# Fitting an antibody to a charged helix and strand surface on a VRR-NUC domain

The site posed a problem of mixed chemistry: acidic and basic side chains lay among small nonpolar ones, across helices, strands and loops. A binder covering such a surface has to make up for the water it strips from each charge. The target was a VRR-NUC domain-containing protein from a marine sediment metagenome, and the binder was an antibody Fv. All structures were computed, and every verdict on binding is a prediction from a modeled interface, not a measurement.

Target sequence: MAAKRKAQQQAPISEKAFQAQIVDAARALSWYVFHVYDSRRSSTGFPDLELIRGATMLRLEVKTEDGVVADEQQAYIDRLNQVKYVVADVVRPSHWDEVLDTLKRAAR

Starting design: VH: QVQLVQSGAEVKKPGASVKVSCKASGYTYTGLIINWVRQAPGQGLEWIGWIKLNSSATKYNEKFKGRVTMTRDTSISTAYMELSRLRSDDTAVYYCATGPGLNPYYFDYWGQGTLVTVSS VL: DIQMTQSPSSLSASVGDRVTITCKASQNIDEYLAWFQQKPGKAPKALIYSASSLQSGVPSRFSGSGSGTDFTLTISSLQPEDFATYYCQQNFDYPWTFGQGTKLEIK

Modelled complex:
Amino acid sequence: MAAKRKAQQQAPISEKAFQAQIVDAARALSWYVFHVYDSRRSSTGFPDLELIRGATMLRLEVKTEDGVVADEQQAYIDRLNQVKYVVADVVRPSHWDEVLDTLKRAAR
Amino acid sequence: QVQLVQSGAEVKKPGASVKVSCKASGYTYTGLIINWVRQAPGQGLEWIGWIKLNSSATKYNEKFKGRVTMTRDTSISTAYMELSRLRSDDTAVYYCATGPGLNPYYFDYWGQGTLVTVSS
Amino acid sequence: DIQMTQSPSSLSASVGDRVTITCKASQNIDEYLAWFQQKPGKAPKALIYSASSLQSGVPSRFSGSGSGTDFTLTISSLQPEDFATYYCQQNFDYPWTFGQGTKLEIK
Repeated sequence: MAAKRKAQQQAPISEKAFQAQIVDAARALSWYVFHVYDSRRSSTGFPDLELIRGATMLRLEVKTEDGVVADEQQAYIDRLNQVKYVVADVVRPSHWDEVLDTLKRAAR
Repeated sequence: QVQLVQSGAEVKKPGASVKVSCKASGYTYTGLIINWVRQAPGQGLEWIGWIKLNSSATKYNEKFKGRVTMTRDTSISTAYMELSRLRSDDTAVYYCATGPGLNPYYFDYWGQGTLVTVSS
Repeated sequence: DIQMTQSPSSLSASVGDRVTITCKASQNIDEYLAWFQQKPGKAPKALIYSASSLQSGVPSRFSGSGSGTDFTLTISSLQPEDFATYYCQQNFDYPWTFGQGTKLEIK
């Protein structure tokens, strides 16, 4: 019973599905949404999503719970966070409540 | 749910440094932004700066630039604020505060405060 | 820096009174204003964010209003536990700045 129940639990949300969830919420909350489709995006460290509302920009790299953050990605995110009115980070499905709060309460 | 617990009171002499810690718990997002705010006795609140727990990103109030350093230890979910070249007018309660989101703008949760007394 | 000026500096009121505290910004800050309550010996507690949004767990007798430069905090029916100092705070532009505080005493 317990072993079979654990084996039948729903698979973790995919990176793509979580990204879509963020995009849908952002649009519903009046964010202008860009998907980064640059041919270099997977190896350049650019965050997957660019979200703009008012004078605020969010730069979000979407990962699965176990997804690895390359040093190059982290360095770029750190650099973005020094830009006035830019908020950047890696976000994972377990962070949904924090992402949603950010989308609702971006101060700019 | 988010709880912030700060280090104990400190007594320092002018010219010394103090390092206050703020341990965060009750959260899943490791990139909390910890703001530091102080309050001199009988006075109002003054923002010092913030640090992001999962990176090296910081922002300092220009008033404290050159005397304040914020660091963190992500493995124990702890932020640190070090103030150097202390003066008697640095006597204050030092608070850490954070919000649940990714941005630095909200002070939903506060630590209990750390009294730093600077006297000769 | 954006200066935040509160009025009055202190006031006394009776249980059941309607109390209004004001906060004026030295420049337009849109709606990027928060209100905090602080009791003696305690950390501040968030009451209002974005000028008028009530923080979770805060009693509905607290409300905020205003935009631009002029903001108010209202307590619709004062309770004994509302004895405290109240601060406004702007998060429009760095550095974040607070008003000087308004001390509310219960008669």

Numbering is sequential along each chain and follows no antibody scheme. Binder residues carry VH or VL, and all others belong to the target.

In the starting model, VH Tyr106, VH Asp108 and VL Tyr49 surrounded target Arg105. VH Tyr29, VH Lys52 and VH Asn54 met Asp89, while VL Asp93 formed a salt bridge with Lys84.

## 1. VH L102R and VH D108W

The calculation strongly disfavored VH L102R with VH D108W, and the starting design was kept. In CDR-H3, VH Leu102 had rested against target Glu98, Val99 and Thr102, and VH Asp108 had paired with Arg105. The variant could not be placed reliably. Adding a positive charge while removing a negative one near Arg105 may have been responsible.

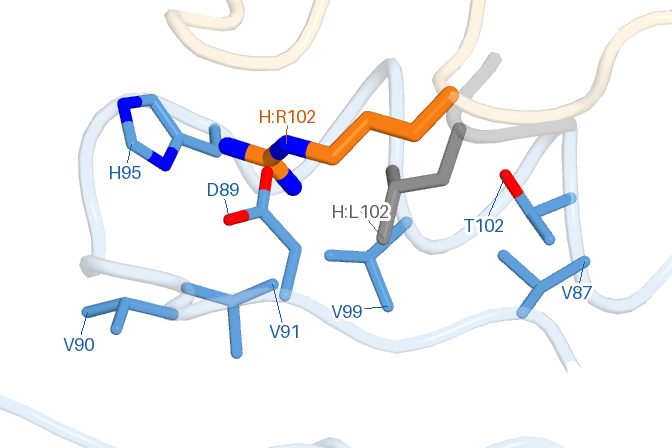
VH L102R laid onto the earlier pose near target Val87, Val99 and Thr102, with the old side chain gray, the new one orange and target residues blue. Only one of the repeated predictions is pictured each time, with dashes for its possible hydrogen bonds; the text counts only contacts that most of the models share.

## 2. VH A57D and VH Y106L

VH A57D with VH Y106L was also strongly disfavored against the starting design. VH Ala57 had touched target Asn81, and VH Tyr106 had lain against Arg105 and hydrogen-bonded to its backbone. No dependable pose emerged. Leucine lacks the flat ring that suits arginine, and aspartate is costly to bury, so either substitution could have hurt.

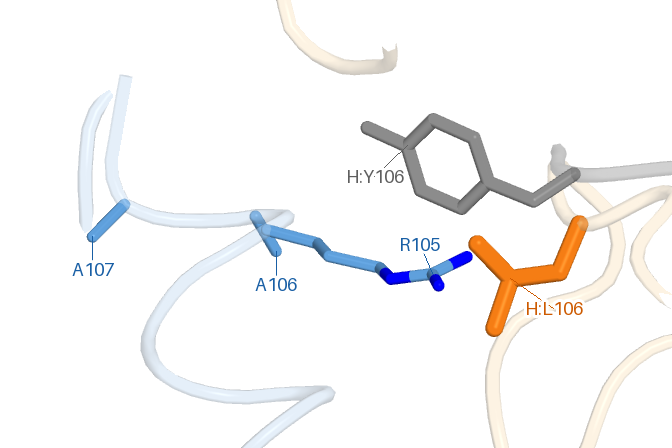
VH Y106L beside target Arg105, Ala106 and Ala107.

## 3. VH G101N and VL D93L

This step combined VH G101N with VL D93L, which the calculation disfavored by a wide margin. The backbone of VH Gly101 had hydrogen-bonded to target Asp101, and VL Asp93 had engaged Lys84 and Tyr85. Without a trustworthy model of the new complex, the cause remained open.

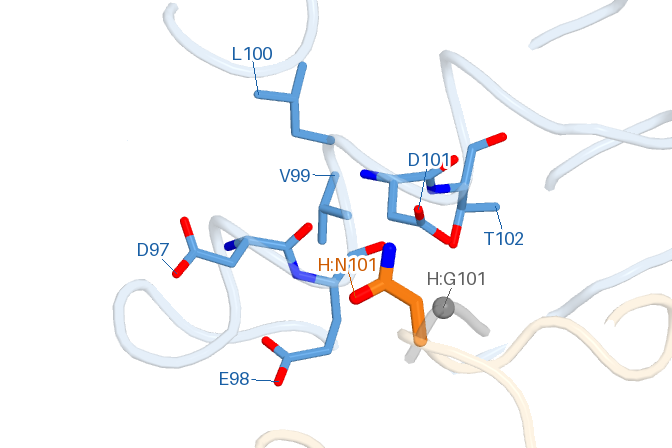
VH G101N laid onto the earlier pose, with target Glu98, Asp101 and Thr102.

## 4. VH G101P and VH N103L

VH G101P and VH N103L were favored by the calculation, and both were carried forward. VH Pro101 packed against target Glu98 and made a backbone hydrogen bond to Thr102, replacing the glycine's bond to Asp101. VH Asn103 had only grazed the target, whereas VH Leu103 settled against Thr102, Arg105 and Ala106. CDR-H1 gained backbone bonds to Glu98, although VH Leu102 lost several contacts. Proline may have steadied the loop while leucine covered nonpolar surface, but their shares could not be separated.

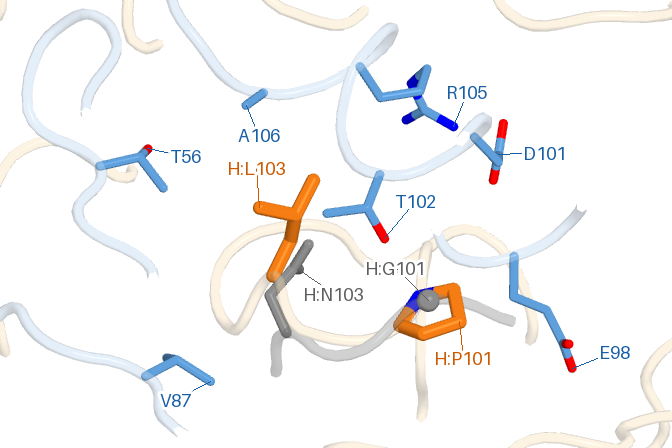
VH G101P and VH N103L with target Glu98, Thr102, Arg105 and Ala106.

## 5. VH Y106L and VH D108R

Against the best design so far, VH Y106L with VH D108R was heavily disfavored and was dropped. The substitutions removed two partners of target Arg105, an aromatic ring and a carboxylate. The new pose was uncertain, but repulsion between VH Arg108 and the target's arginine plausibly added to the loss.

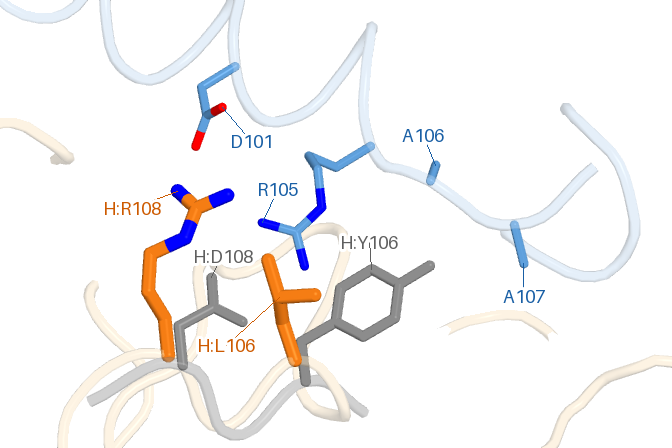
VH Y106L and VH D108R laid onto the earlier pose near target Asp101 and Arg105.

## 6. VH A57D and VH L103N

The calculation strongly disfavored VH A57D paired with the reversion VH L103N, so neither was kept. Polar groups replaced the alanine against target Asn81 and the leucine against Thr102, Arg105 and Ala106, and no reliable pose resulted. Both variants containing VH Asp57 had now fared badly, though each carried a second substitution that could account for it.

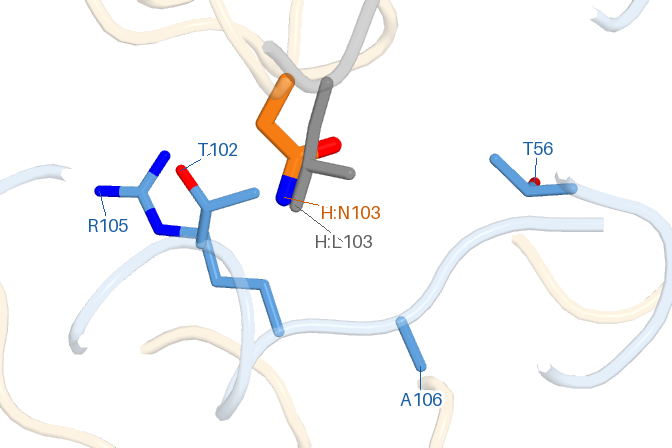
VH L103N with target Thr56, Thr102, Arg105 and Ala106.

## 7. VH P100D and VH P101T

VH P100D with VH P101T was neither favored nor disfavored, leaving the best design so far unchanged. VH Pro100 had packed against target Arg105, while the aspartate only brushed Glu98 and Asp101. VH Thr101 gave up the proline's Glu98 contact and backbone bond but lay against Asp101, Thr102 and Arg105. VH Leu102 recovered contacts as CDR-H1 lost its backbone bonds to Glu98, suggesting a roughly even trade.

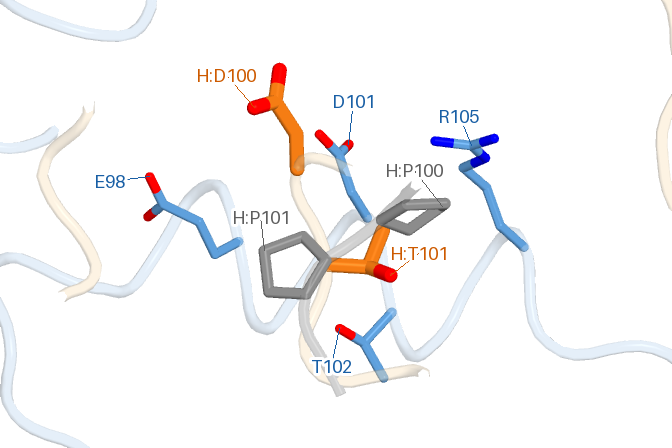
VH P100D and VH P101T with target Glu98, Asp101, Thr102 and Arg105.

## 8. VL Y49D and VL D93M

VL Y49D and VL D93M were disfavored by the calculation and discarded. The framework residue VL Tyr49 had leaned on target Arg105, and aspartate formed a salt bridge there instead. VL Met93 lost the bridge to Lys84 and the hydrogen bond to Tyr85. The new ion pair apparently did not offset the losses, perhaps because Arg105 already had an acidic partner.

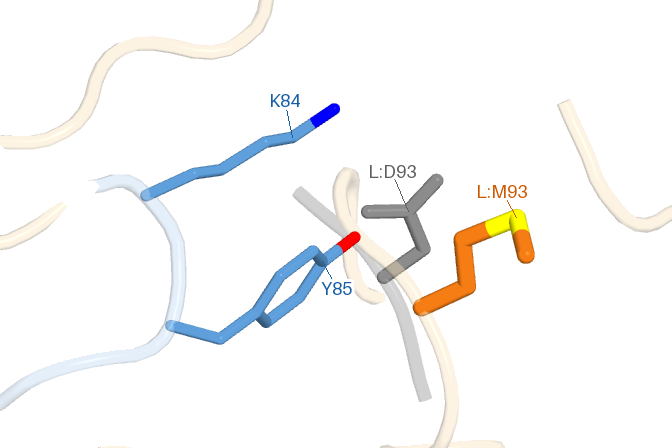
VL D93M beside target Lys84 and Tyr85.

## 9. VH Y29G and VH Y105R

The calculation disfavored VH Y29G with VH Y105R, and both tyrosines stayed. VH Tyr29 had covered target Asp89, His95 and Glu98 and hydrogen-bonded to Asp89, but glycine retained only a backbone bond to Glu98. VH Arg105 kept the bond to Thr56 and added one to the Ala55 backbone, yet lost the tyrosine's hold on Ala107. Reduced aromatic packing was a likely cost.

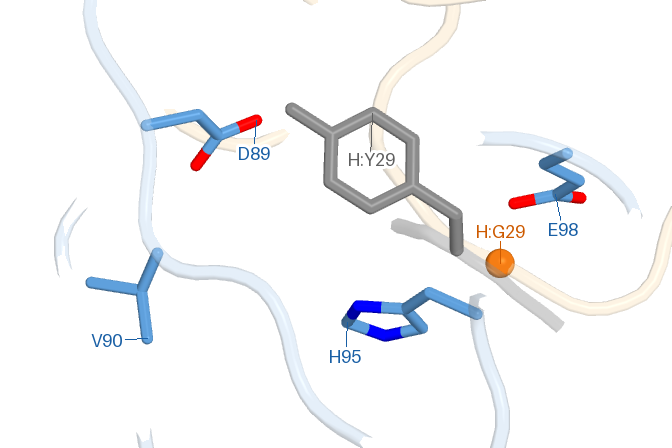
VH Y29G with target Asp89, Val90, His95 and Glu98.

## 10. VH Y106F and VL D93K

The calculation was essentially indifferent to VH Y106F with VL D93K, and the pair was not adopted. VH Phe106 still packed against target Arg105 without the hydrogen bond, which suggested that the ring mattered more than the hydroxyl. VL Lys93 lost the Lys84 salt bridge and scarcely reached Tyr85. New hydrogen bonds from VL Tyr32 to Ala107 and from VL Tyr94 to Tyr85 may have compensated, along with packing of VL Phe92 on Ala55.

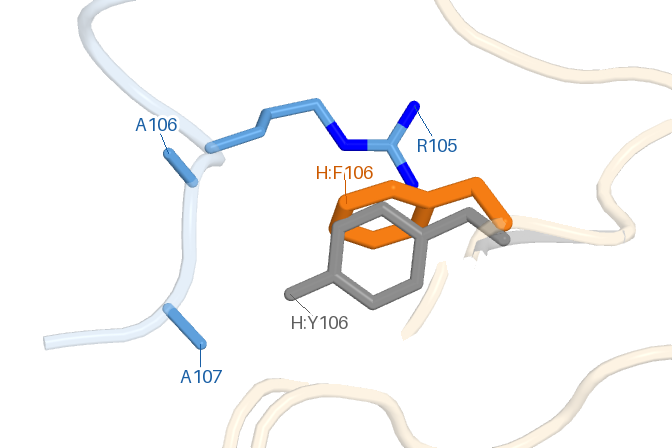
VH Y106F beside target Arg105, Ala106 and Ala107.

## 11. VH L103G and VL F92L

VH L103G with VL F92L was strongly disfavored and set aside. Glycine gave up the leucine's packing on target Thr102, Arg105 and Ala106, and CDR-H2 lost contacts with Asn81. VL Leu92 made fuller contact with Tyr85 than phenylalanine had. Together with step 6, this pointed to a need for nonpolar bulk at VH position 103, although neither step isolated it.

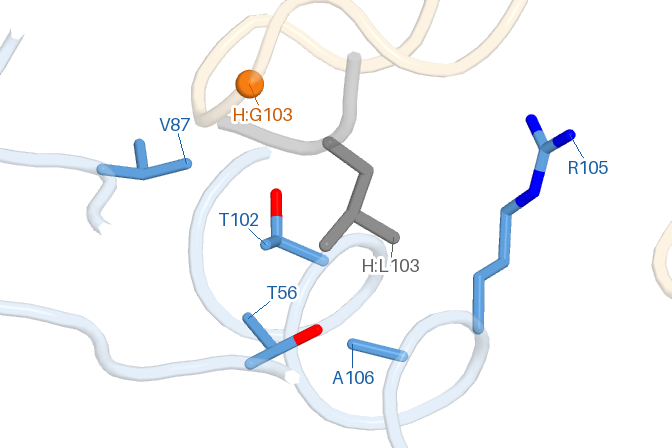
VH L103G with target Val87, Thr102, Arg105 and Ala106.

## 12. VL F92I and VL D93I

The calculation favored VL F92I with VL D93I, and this variant became the best design so far. In CDR-L3, VL Phe92 had only skimmed target Tyr85, whereas isoleucine packed against Ala55. VL Ile93 surrendered the Lys84 salt bridge and the Tyr85 hydrogen bond. Exposed salt bridges often contribute little because water competes for both charges, which may explain why that loss was tolerated. VL Tyr32 and VL Tyr94 gained the same bonds as in step 10, so the contacts did not fully explain why this pair did better.

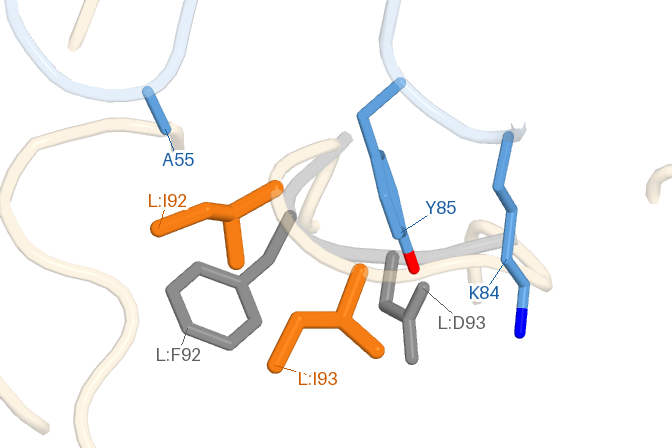
VL F92I and VL D93I with target Ala55, Lys84 and Tyr85.

## 13. VH G31F and VL W96F

VH G31F and VL W96F were favored and joined the design. VH Gly31 had hardly reached target Asp89, but phenylalanine spread across Asp89, Val91, His95 and Glu98, with a backbone bond to Glu98. Its neighbors rearranged: VH Tyr29 moved its hydrogen bond from Asp89 to Asp101, and VH Thr30 engaged His95 and Glu98. Neither residue at VL position 96 made a persistent target contact. The new CDR-H1 ring was thus the likelier cause, though an indirect VL effect remained possible.

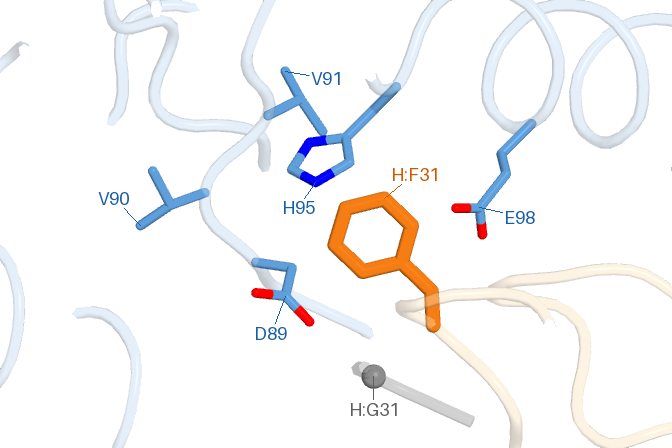
VH G31F with target Asp89, Val91, His95 and Glu98.

## 14. VH P101T and VL S50V

Combining VH P101T with VL S50V was strongly disfavored by the calculation, and neither was retained. VH Thr101 touched target Thr102 but lacked the proline's Glu98 packing and backbone bond. VL Val50 packed on Ala107, which serine had only grazed, while CDR-H2 lost packing on Asn81. Threonine had been tolerated in step 7, so the penalty may have depended on the surrounding sequence or on the valine.

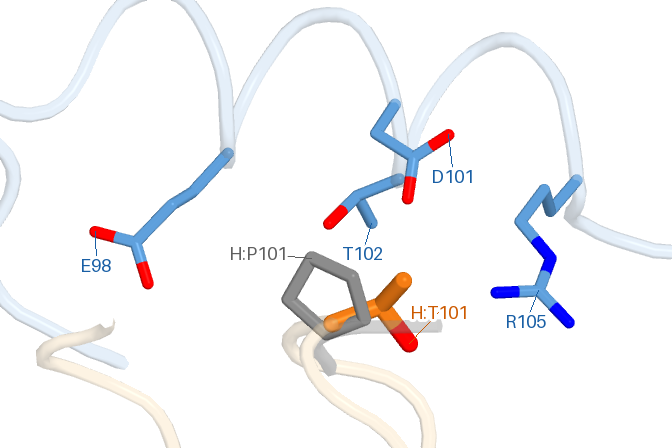
VH P101T with target Glu98, Asp101, Thr102 and Arg105.

## 15. VH L102T and VL Y32W

VH L102T with VL Y32W was disfavored by a large margin and dropped. The antibody took a different pose, in which VH Thr102 met target Thr56, Thr102 and Ala106 and the leucine's contact with Val87 was gone. VL Trp32 kept packing on Ala107 but lost the tyrosine's hydrogen bonds to the Ala55 and Ala107 backbones. Either the leucine or the tyrosine hydroxyl may have helped fix the earlier orientation.

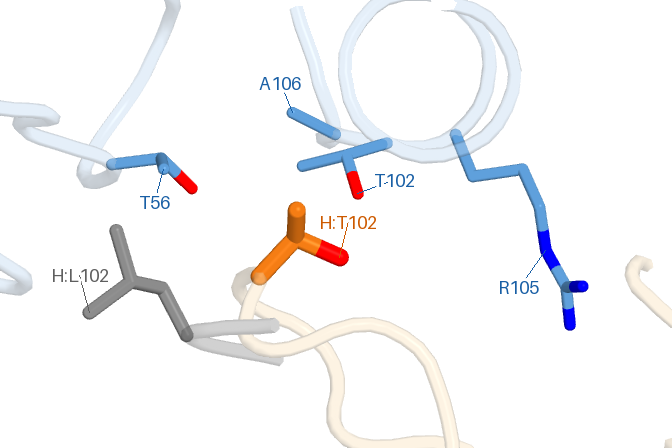
VH L102T, with the old binder laid onto the new pose, near target Thr56, Thr102, Arg105 and Ala106.

## 16. VH F31G and VH P101G

The calculation disfavored the reversions VH F31G and VH P101G, so the best design so far stood. The glycines made only glancing contact, VH Gly31 with target Asp89 and VH Gly101 with Glu98 and Thr102. The pose shifted, and VH Tyr29 returned to Asp89 and His95. This was consistent with the ring and the proline supplying useful packing around Glu98.

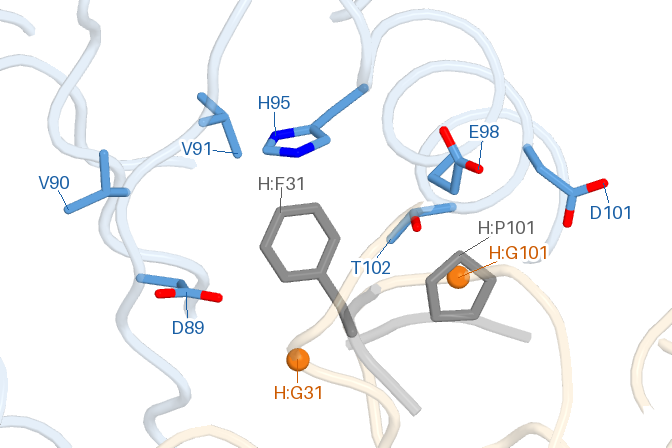
VH F31G and VH P101G with target Asp89, His95, Glu98 and Thr102.

## The resulting design and the target's preferences

The overall best design came from step 13 and was strongly favored over the start, with a confidently predicted interface. It carried G31F, G101P and N103L in VH, and F92I, D93I and W96F in VL.

Final design: VH: QVQLVQSGAEVKKPGASVKVSCKASGYTYTFLIINWVRQAPGQGLEWIGWIKLNSSATKYNEKFKGRVTMTRDTSISTAYMELSRLRSDDTAVYYCATGPPLLPYYFDYWGQGTLVTVSS VL: DIQMTQSPSSLSASVGDRVTITCKASQNIDEYLAWFQQKPGKAPKALIYSASSLQSGVPSRFSGSGSGTDFTLTISSLQPEDFATYYCQQNIIYPFTFGQGTKLEIK

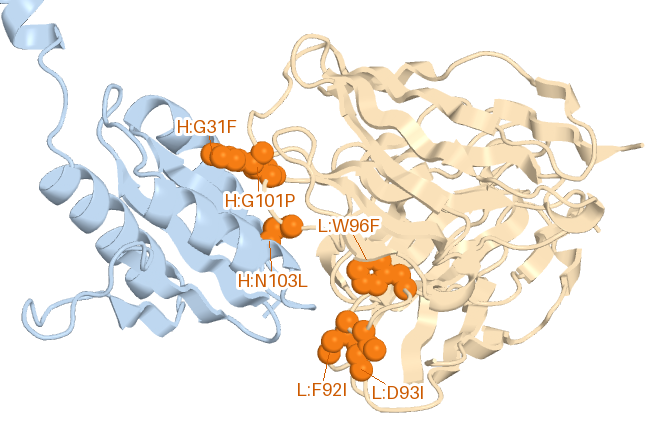
The whole final complex, with the target pale blue, the binder pale orange and side chains that differ from the start as orange spheres.

Because substitutions came in pairs, preferences at single positions remained inferences. The predictions favored nonpolar packing across this charged surface: an aromatic ring at VH 31 spanning target Asp89 to Glu98, proline at VH 101 against the helix, and leucines at VH 102 and VH 103 over Val87, Thr102 and Ala106. Around Arg105 they favored aromatic rings at VH 106 and VL 49, with aspartate at VH 108. Tyrosines at VH 29, VH 105 and VL 32 combined packing with hydrogen bonds, and isoleucines suited VL 92 and VL 93, where the salt bridge to Lys84 was dispensable.

The predictions disfavored variants that cut packing side chains back to glycine, put aspartate at VH 57 beside Asn81, placed a polar residue at VH 102, or deprived Arg105 of its aromatic or acidic partners.